# Mutating an antibody against a HicB-like antitoxin

The target is a HicB-like antitoxin domain-containing protein from Bacillales.

Target sequence (residues unprefixed): MAVYQFYAIIQKVEEDDCYIVTFPDLDNCFTQGYTLVEAVEMAEDVLLTMLDYMEDVGEDIPAASSVEKLKDILPNGASLVNIEIDTDTLT

Starting antibody Fv (heavy chain H:, light chain L:, each numbered sequentially): VH: QVQLVQSGAEVKKPGASVKVSCKGSGYDFIKARMHWVRQAPGQRLEWIGEIFPKILVTKYNQKFKGRVTLTVDISASTAYMELSSLRSEDTAVYYCAREAYYRGFDIWGQGTLVTVSS VL: DVVMTQSPLSLPVTPGEPASISCRSSQSFPPFMADLGLNWYLQKPGQSPQLLIYGASRRYSGVPDRFSGSGSGTDFTLKISRVEAEDVGVYYCMQSGLPPPTFGQGTKVEIK

A model of the two together, with the target as the first chain:
């Protein structure tokens, strides 16, 4: 059980009127929200859920990429958001 | 073992409402999203909406917004889908499906046939 | 809504032979989502759908390794390396990367 920090990429998708959230360091780790606030809240939830699962089954959790590395691949108009969670908060 | 068990078949008239139940067992009910999907005869599967019991957030397919209500009874580990103002084109098999660990709909209920006829 | 288009819609096969099903989306997914939320389901006759593949290429627990998924962007493929009699049914792709989640029309796989 530990505290983790990962960057999320949050993008507005205009034609679907939503925000999508991806974690470039974690496979198949994504979510959505209809507002930026909801998207950040869902980012915290998906990160916590995924990391708690990985700890429970003993999968290796990758190291988080630096902001410098991620800025090089960040899509235009997207935001990097640092998401911090503690897997001890899921009971 | 993880199961979703749905309520039985319904026959309804146009303009009525139907409420389908989906009881989950074998997992922590509040930690997984519950989705509702329907399949009309000869048609593709169609997503209706979802509810996340942990925070009681719902999302609806805009096609059904205003006619569908998703709720849960956490103490009974049961999800409900209520569809109002029924039309003949609402005749379909309605499924509940669990999404755990953001890895697709891994467990489905057996389906509930709703028939809307005059 | 993202439209998912499957081909073929009907796929008669001989047991032991390979099968391939295509699924195409009507819009590209944003960067880093190329394979996110793309799932494959099998609905056997008289049964509820069952999950085969998630994240475009990841087999769900208990799914035989003869099933494989691939693709990104707008083009996705499910392959069955050697079809068995128990593989008959309707195969659906689904995207859940962009709301609302949407399914393909289905591909009916049957023994000829």

Every structure and outcome here comes from comparing computed models, and none is measured.

## 1. L:L36I

Does L:L36I make this binder stickier? No, it is predicted to be less sticky, so the starting design remains our template, the best design so far. In CDR-L1, the leucine rests against N28 and F30. Isoleucine branches nearer the backbone and may fit less well, but the candidate cannot be placed reliably enough to tell.

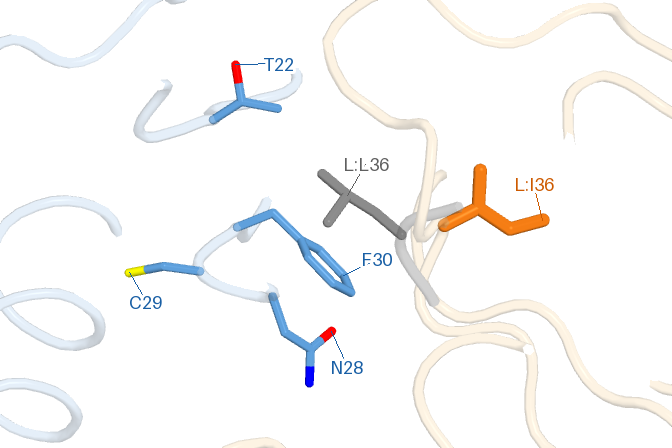
L:L36I near N28 and F30, with the old side chain gray, the new one orange and target residues blue. Each close-up shows one of several predicted models, with close polar atoms joined by dashes; the description keeps to bonds found in a majority of the models.

## 2. H:K31R and L:P30N

Is complex formation favoured or disfavoured by H:K31R with L:P30N? Disfavoured, in the prediction, and the template stays. The CDR-H1 lysine lies against L90 and the CDR-L1 proline against I20. With the new arrangement uncertain, we cannot blame either mutation alone.

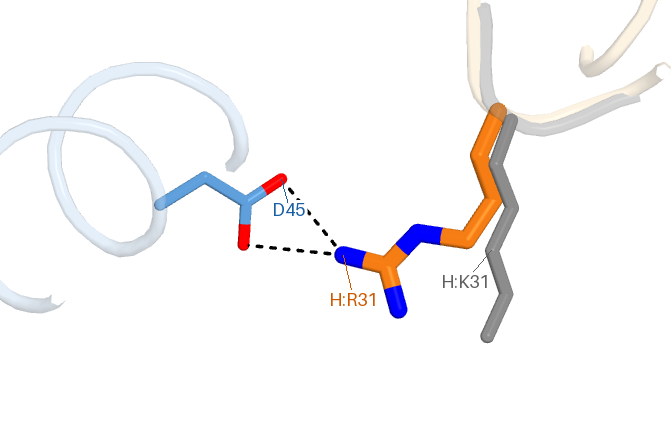
H:K31R with target D45, the old binder overlaid on the new pose.

## 3. L:P30D and L:G97L

Does a candidate with L:P30D and L:G97L outperform the template? Yes, it is predicted to bind better, and both mutations carry forward. The aspartate gives up proline's contact with I20. In CDR-L3, L:L97 keeps glycine's backbone hydrogen bond to Q32 and adds a side chain against I20 and F30. Covering that hydrophobic patch plausibly helps, although the pair's effects are not separated.

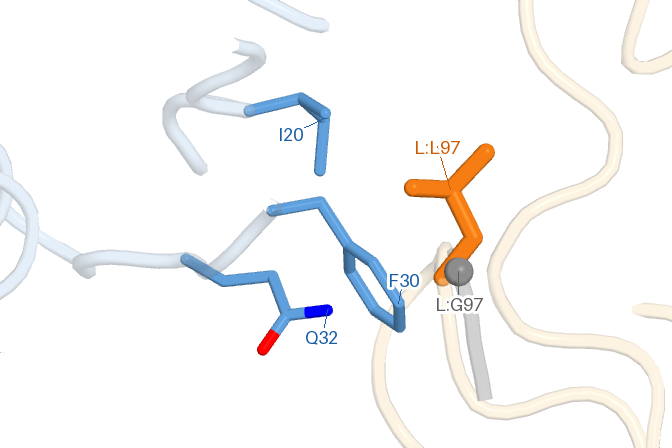
L:G97L beside target I20, F30 and Q32.

## 4. L:P99L

How would binding shift with L:P99L? It is predicted to strengthen, and this becomes the template. Both residues meet C18, Q32 and Y34 from CDR-L3, so the longer leucine may simply fit that surface better. Elsewhere, H:V57 reaches E38, while H:K59 loses its salt bridge to E38 and hydrogen bond to Q32.

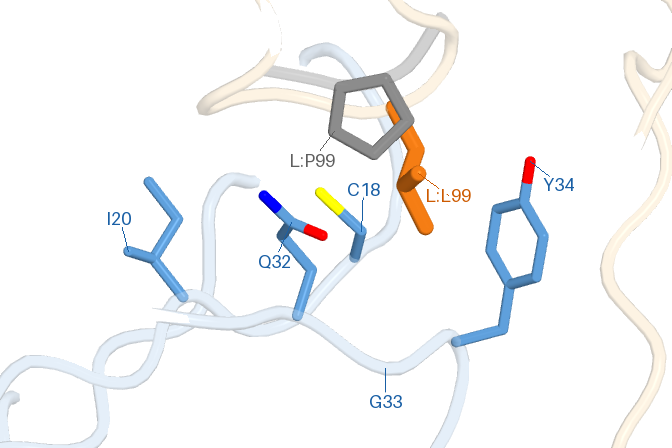
L:P99L with target C18, Q32 and Y34.

## 5. L:L36W and L:L97Q

Does the candidate with L:L36W and L:L97Q bind more tightly than the template? No, far less tightly by prediction, and neither is kept. Both leucines touch F30, with L:L36 also on T22 and L:L97 on I20. Tryptophan may crowd this patch and glutamine may be too polar, but no dependable structure emerges to check either idea.

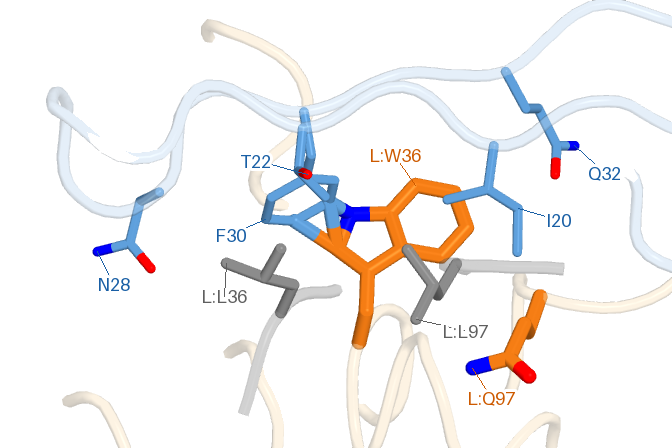
L:L36W and L:L97Q around target I20, T22 and F30.

## 6. H:F52S

Does H:F52S make the binder stickier? Yes, far stickier in the model, and it joins the template. The CDR-H2 phenylalanine presses on M42 and D45, whereas serine only grazes D45. Meanwhile H:K31 gains salt bridges to D52 and D56 and contact with L90, though H:Y102 lets go of D45 and T49. Removing a bulky ring beside an acid may let the heavy chain settle more comfortably.

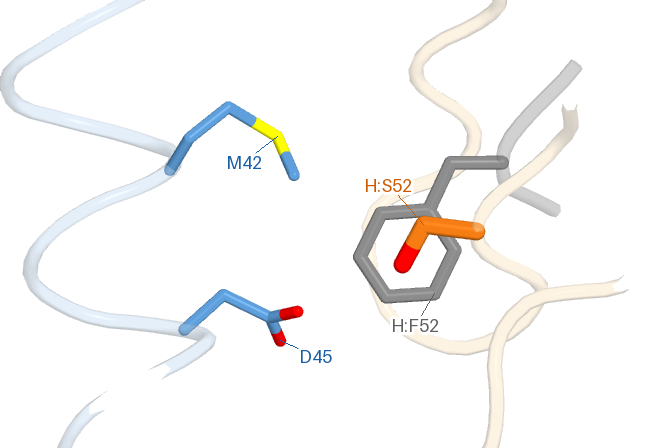
H:F52S next to target M42 and D45.

## 7. L:L99P

Is complex formation favoured or disfavoured by L:L99P? The prediction disfavours it, so leucine stays. Proline holds on to C18 but loses Q32 and Y34, and H:V57 leaves E38. This agrees with candidate 4 and suggests that leucine's reach matters.

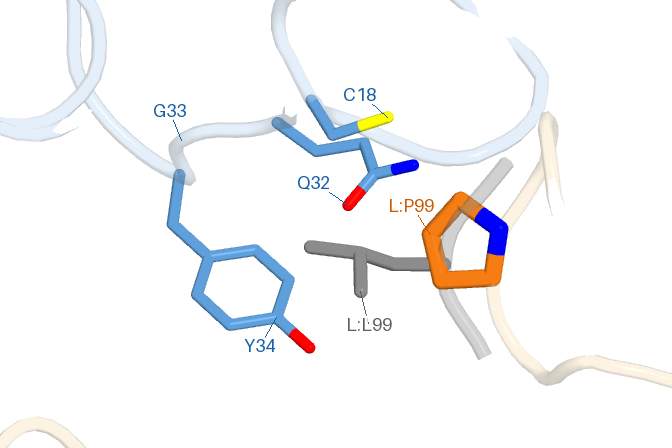
L:L99P facing target C18, Q32 and Y34.

## 8. H:Y102Q and L:M33L

Is it fair to say that H:Y102Q with L:M33L outperforms the template? Yes, computed binding improves, and we keep both. In CDR-H3, glutamine preserves the backbone hydrogen bond to N28 and trades tyrosine's packing against N28 and M50 for F30 and V46. In CDR-L1, leucine meets I20 where methionine meets T22. Either shift could improve the fit.

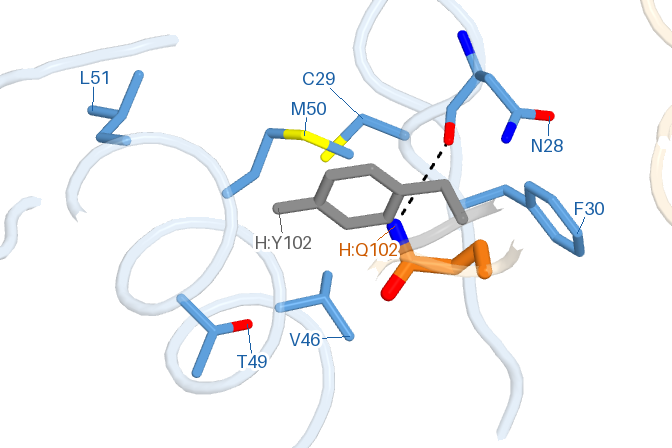
H:Y102Q among target N28, F30, V46 and M50.

## 9. H:K31R

How would binding shift with H:K31R alone? It is expected to stay about level, so lysine remains. Arginine keeps the salt bridges to D52 and D56 and the L90 contact, adding a hydrogen bond to L90's backbone. Either positive side chain seems to suit these acids.

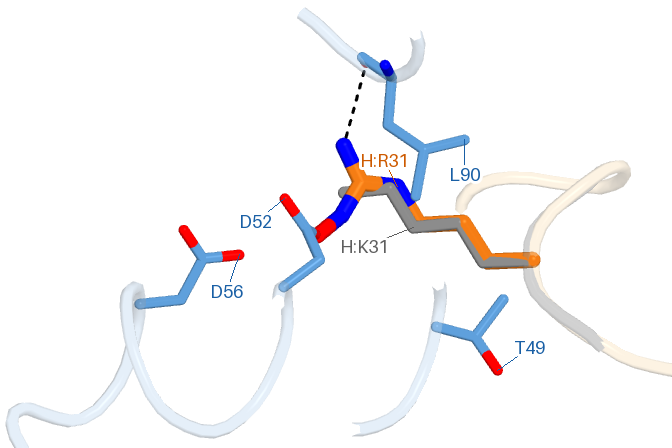
H:K31R near target D52, D56 and L90.

## 10. H:R33Y

Does the H:R33Y candidate bind more tightly? No, about as tightly in the model, and the template stands. In CDR-H1, arginine leans on M42. Tyrosine adds packing against D45 and V46 and a hydrogen bond to D45, but losses at H:K59 and H:Y101 may offset these gains.

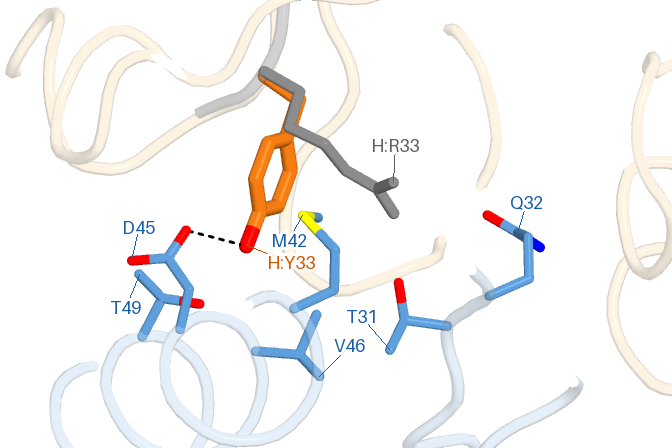
H:R33Y with target M42, D45 and V46.

## 11. L:F32V

Does L:F32V make the binder stickier? No, it is predicted to be about equally sticky and is not adopted. The smaller valine loses phenylalanine's contact with P75, and neighbouring L:L33 leaves I20. These CDR-L1 contacts apparently contribute little.

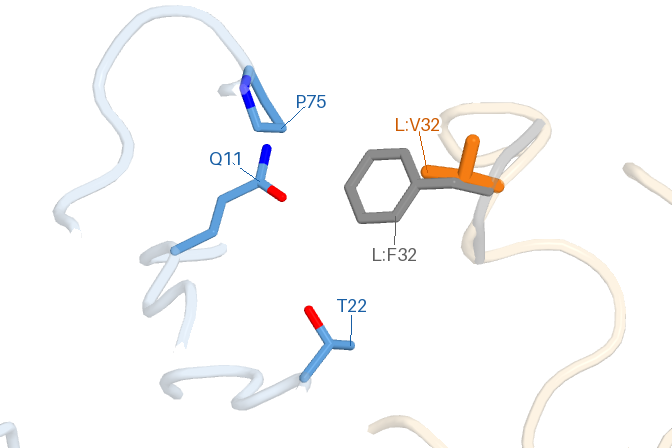
L:F32V near target Q11, T22 and P75.

## 12. H:A100N and H:Q102F

Is complex formation favoured or disfavoured by H:A100N with H:Q102F? Neither, by prediction, so the template is unchanged. H:A100 has no lasting target contact, nor does its replacement. Phenylalanine loses glutamine's packing against F30 and V46 but keeps the N28 hydrogen bond, which needs only the backbone. New heavy-chain bonds to D45 and T49 may compensate.

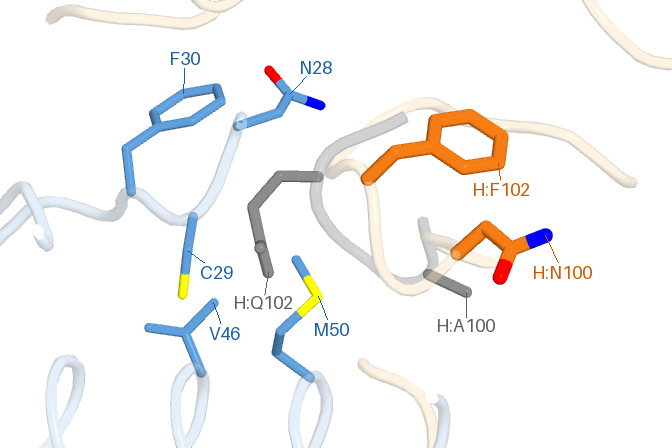
H:Q102F and H:A100N with target N28, F30 and V46.

## 13. H:K54I and H:Y101W

Can we say that H:K54I with H:Y101W outperforms the template? No, modelled binding is on par, and neither carries forward. Isoleucine meets L48 and L90 just as lysine does, suggesting that this CDR-H2 contact relies on hydrocarbon more than charge. In CDR-H3, tryptophan stays against Y53 while exchanging T49 for M50.

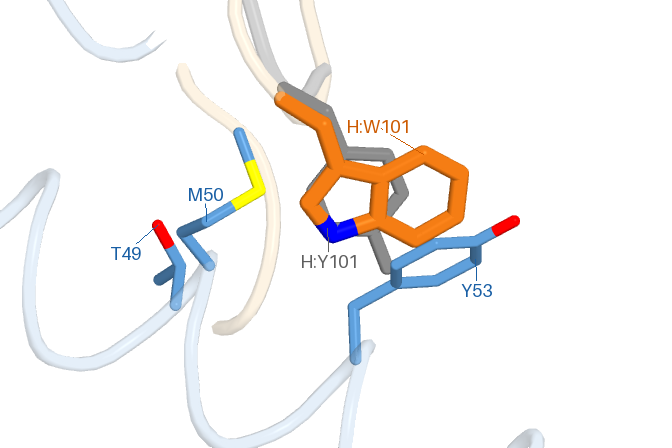
H:Y101W beside target T49, M50 and Y53.

## 14. L:D30I

How would binding shift with L:D30I? The prediction hardly moves, and aspartate stays. Aspartate only brushes Q11 and P75, and isoleucine only brushes V13 and I20. Such marginal contact may explain why very different chemistries are tolerated.

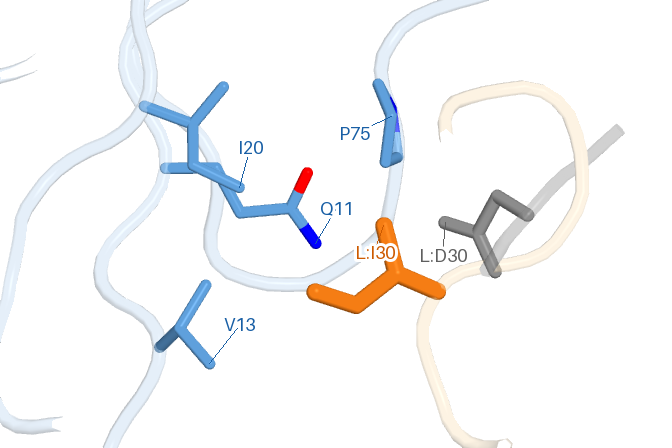
L:D30I near target Q11, V13, I20 and P75.

## 15. H:R33H

Does the H:R33H candidate bind more tightly than the template? No, its computed binding is about the same, so arginine remains. Histidine exchanges contact with M42 for a hydrogen bond to D45. Together with candidate 10, this suggests that a full positive charge is optional here.

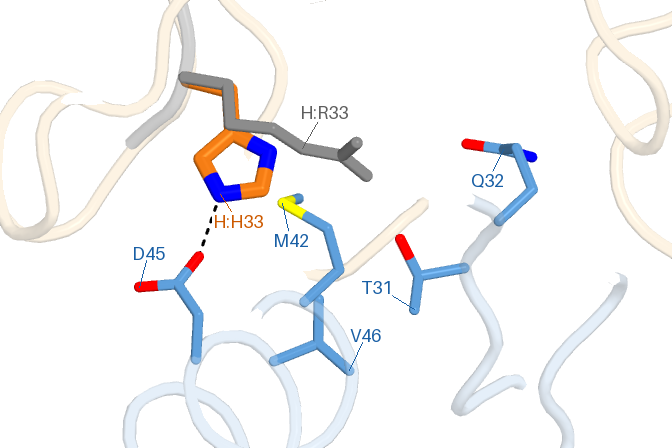
H:R33H beside target M42 and D45.

## 16. H:I55T and L:G37S

Do H:I55T and L:G37S make the binder stickier? No, it is predicted to be far less sticky, and both are dropped. Threonine keeps isoleucine's CDR-H2 contact with D45, while serine in CDR-L1 presses against F30, which glycine scarcely reaches. A hydroxyl there may be unwelcome, or isoleucine's bulk may be missed, but the contacts do not clearly explain so large a loss.

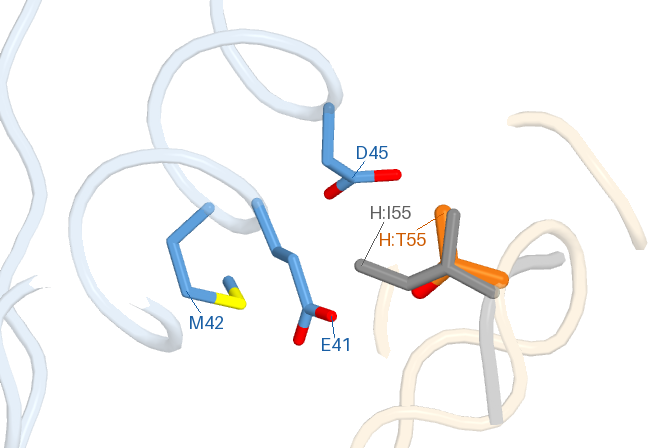
H:I55T with target E41, M42 and D45.

## 17. L:D30L and L:L99N

Is complex formation favoured or disfavoured by L:D30L with L:L99N? Strongly disfavoured in the model, so the template holds. L:L30 merely skims Q11. L:N99 still meets C18, Q32 and Y34 but loses G33. Since L:D30I is tolerated, the polar asparagine is the likelier cause, though it is not tested alone.

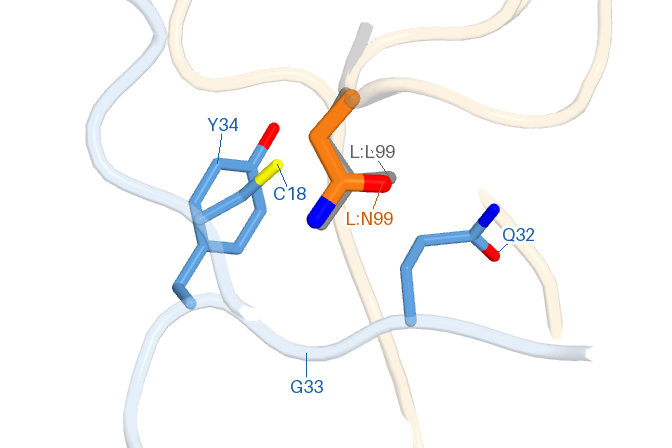
L:L99N facing target C18, Q32, G33 and Y34.

## 18. H:Y101K

Does H:Y101K outperform the template? No, its predicted binding is far worse, and tyrosine stays. The ring lies against T49 and Y53, and a flexible, charged lysine probably cannot replace that flat surface. The candidate's placement is too uncertain to assign new contacts.

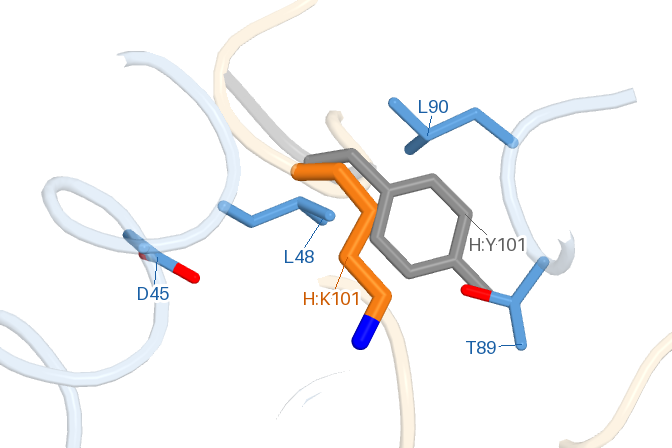
H:Y101K with target D45, L48, T89 and L90, the old binder overlaid on the new pose.

## What does this target want?

The best design overall is candidate 8, predicted to bind far better than the start. It carries H:F52S, H:Y102Q, L:P30D, L:M33L, L:G97L and L:P99L.

Final sequence: VH: QVQLVQSGAEVKKPGASVKVSCKGSGYDFIKARMHWVRQAPGQRLEWIGEISPKILVTKYNQKFKGRVTLTVDISASTAYMELSSLRSEDTAVYYCAREAYQRGFDIWGQGTLVTVSS VL: DVVMTQSPLSLPVTPGEPASISCRSSQSFDPFLADLGLNWYLQKPGQSPQLLIYGASRRYSGVPDRFSGSGSGTDFTLKISRVEAEDVGVYYCMQSLLLPPTFGQGTKVEIK

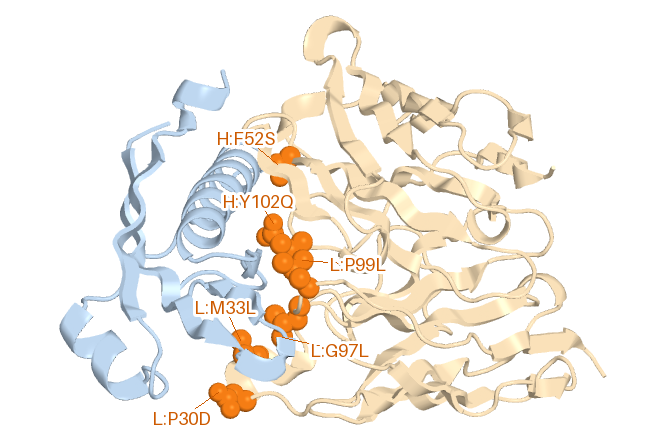
The final complex, with the target pale blue, the binder pale orange and side chains that differ from the start as orange spheres.

On the light chain, the predictions favour leucines over the target's strands: L:L36 on F30, L:L97 on I20 and F30, and L:L99 across C18 and Q32 to Y34. Single mutations support L:L36 and L:L99, while the evidence for L:L97 comes only from pairs. Backbone hydrogen bonds from L:S96 and L:L97 to Q32 accompany this packing.

On the heavy chain, they favour a small residue like H:S52 beside D45, a positive one like H:K31 facing D52 and D56, and an aromatic one like H:Y101 against Y53. There appears to be more freedom at H:R33, L:D30 and L:F32.

They argue against a bulky ring replacing H:S52, lysine replacing H:Y101, isoleucine replacing L:L36 and proline replacing L:L99. Paired mutations also warn against H:I55T with L:G37S and, less certainly, against polar substitutes for L:L97 or L:L99.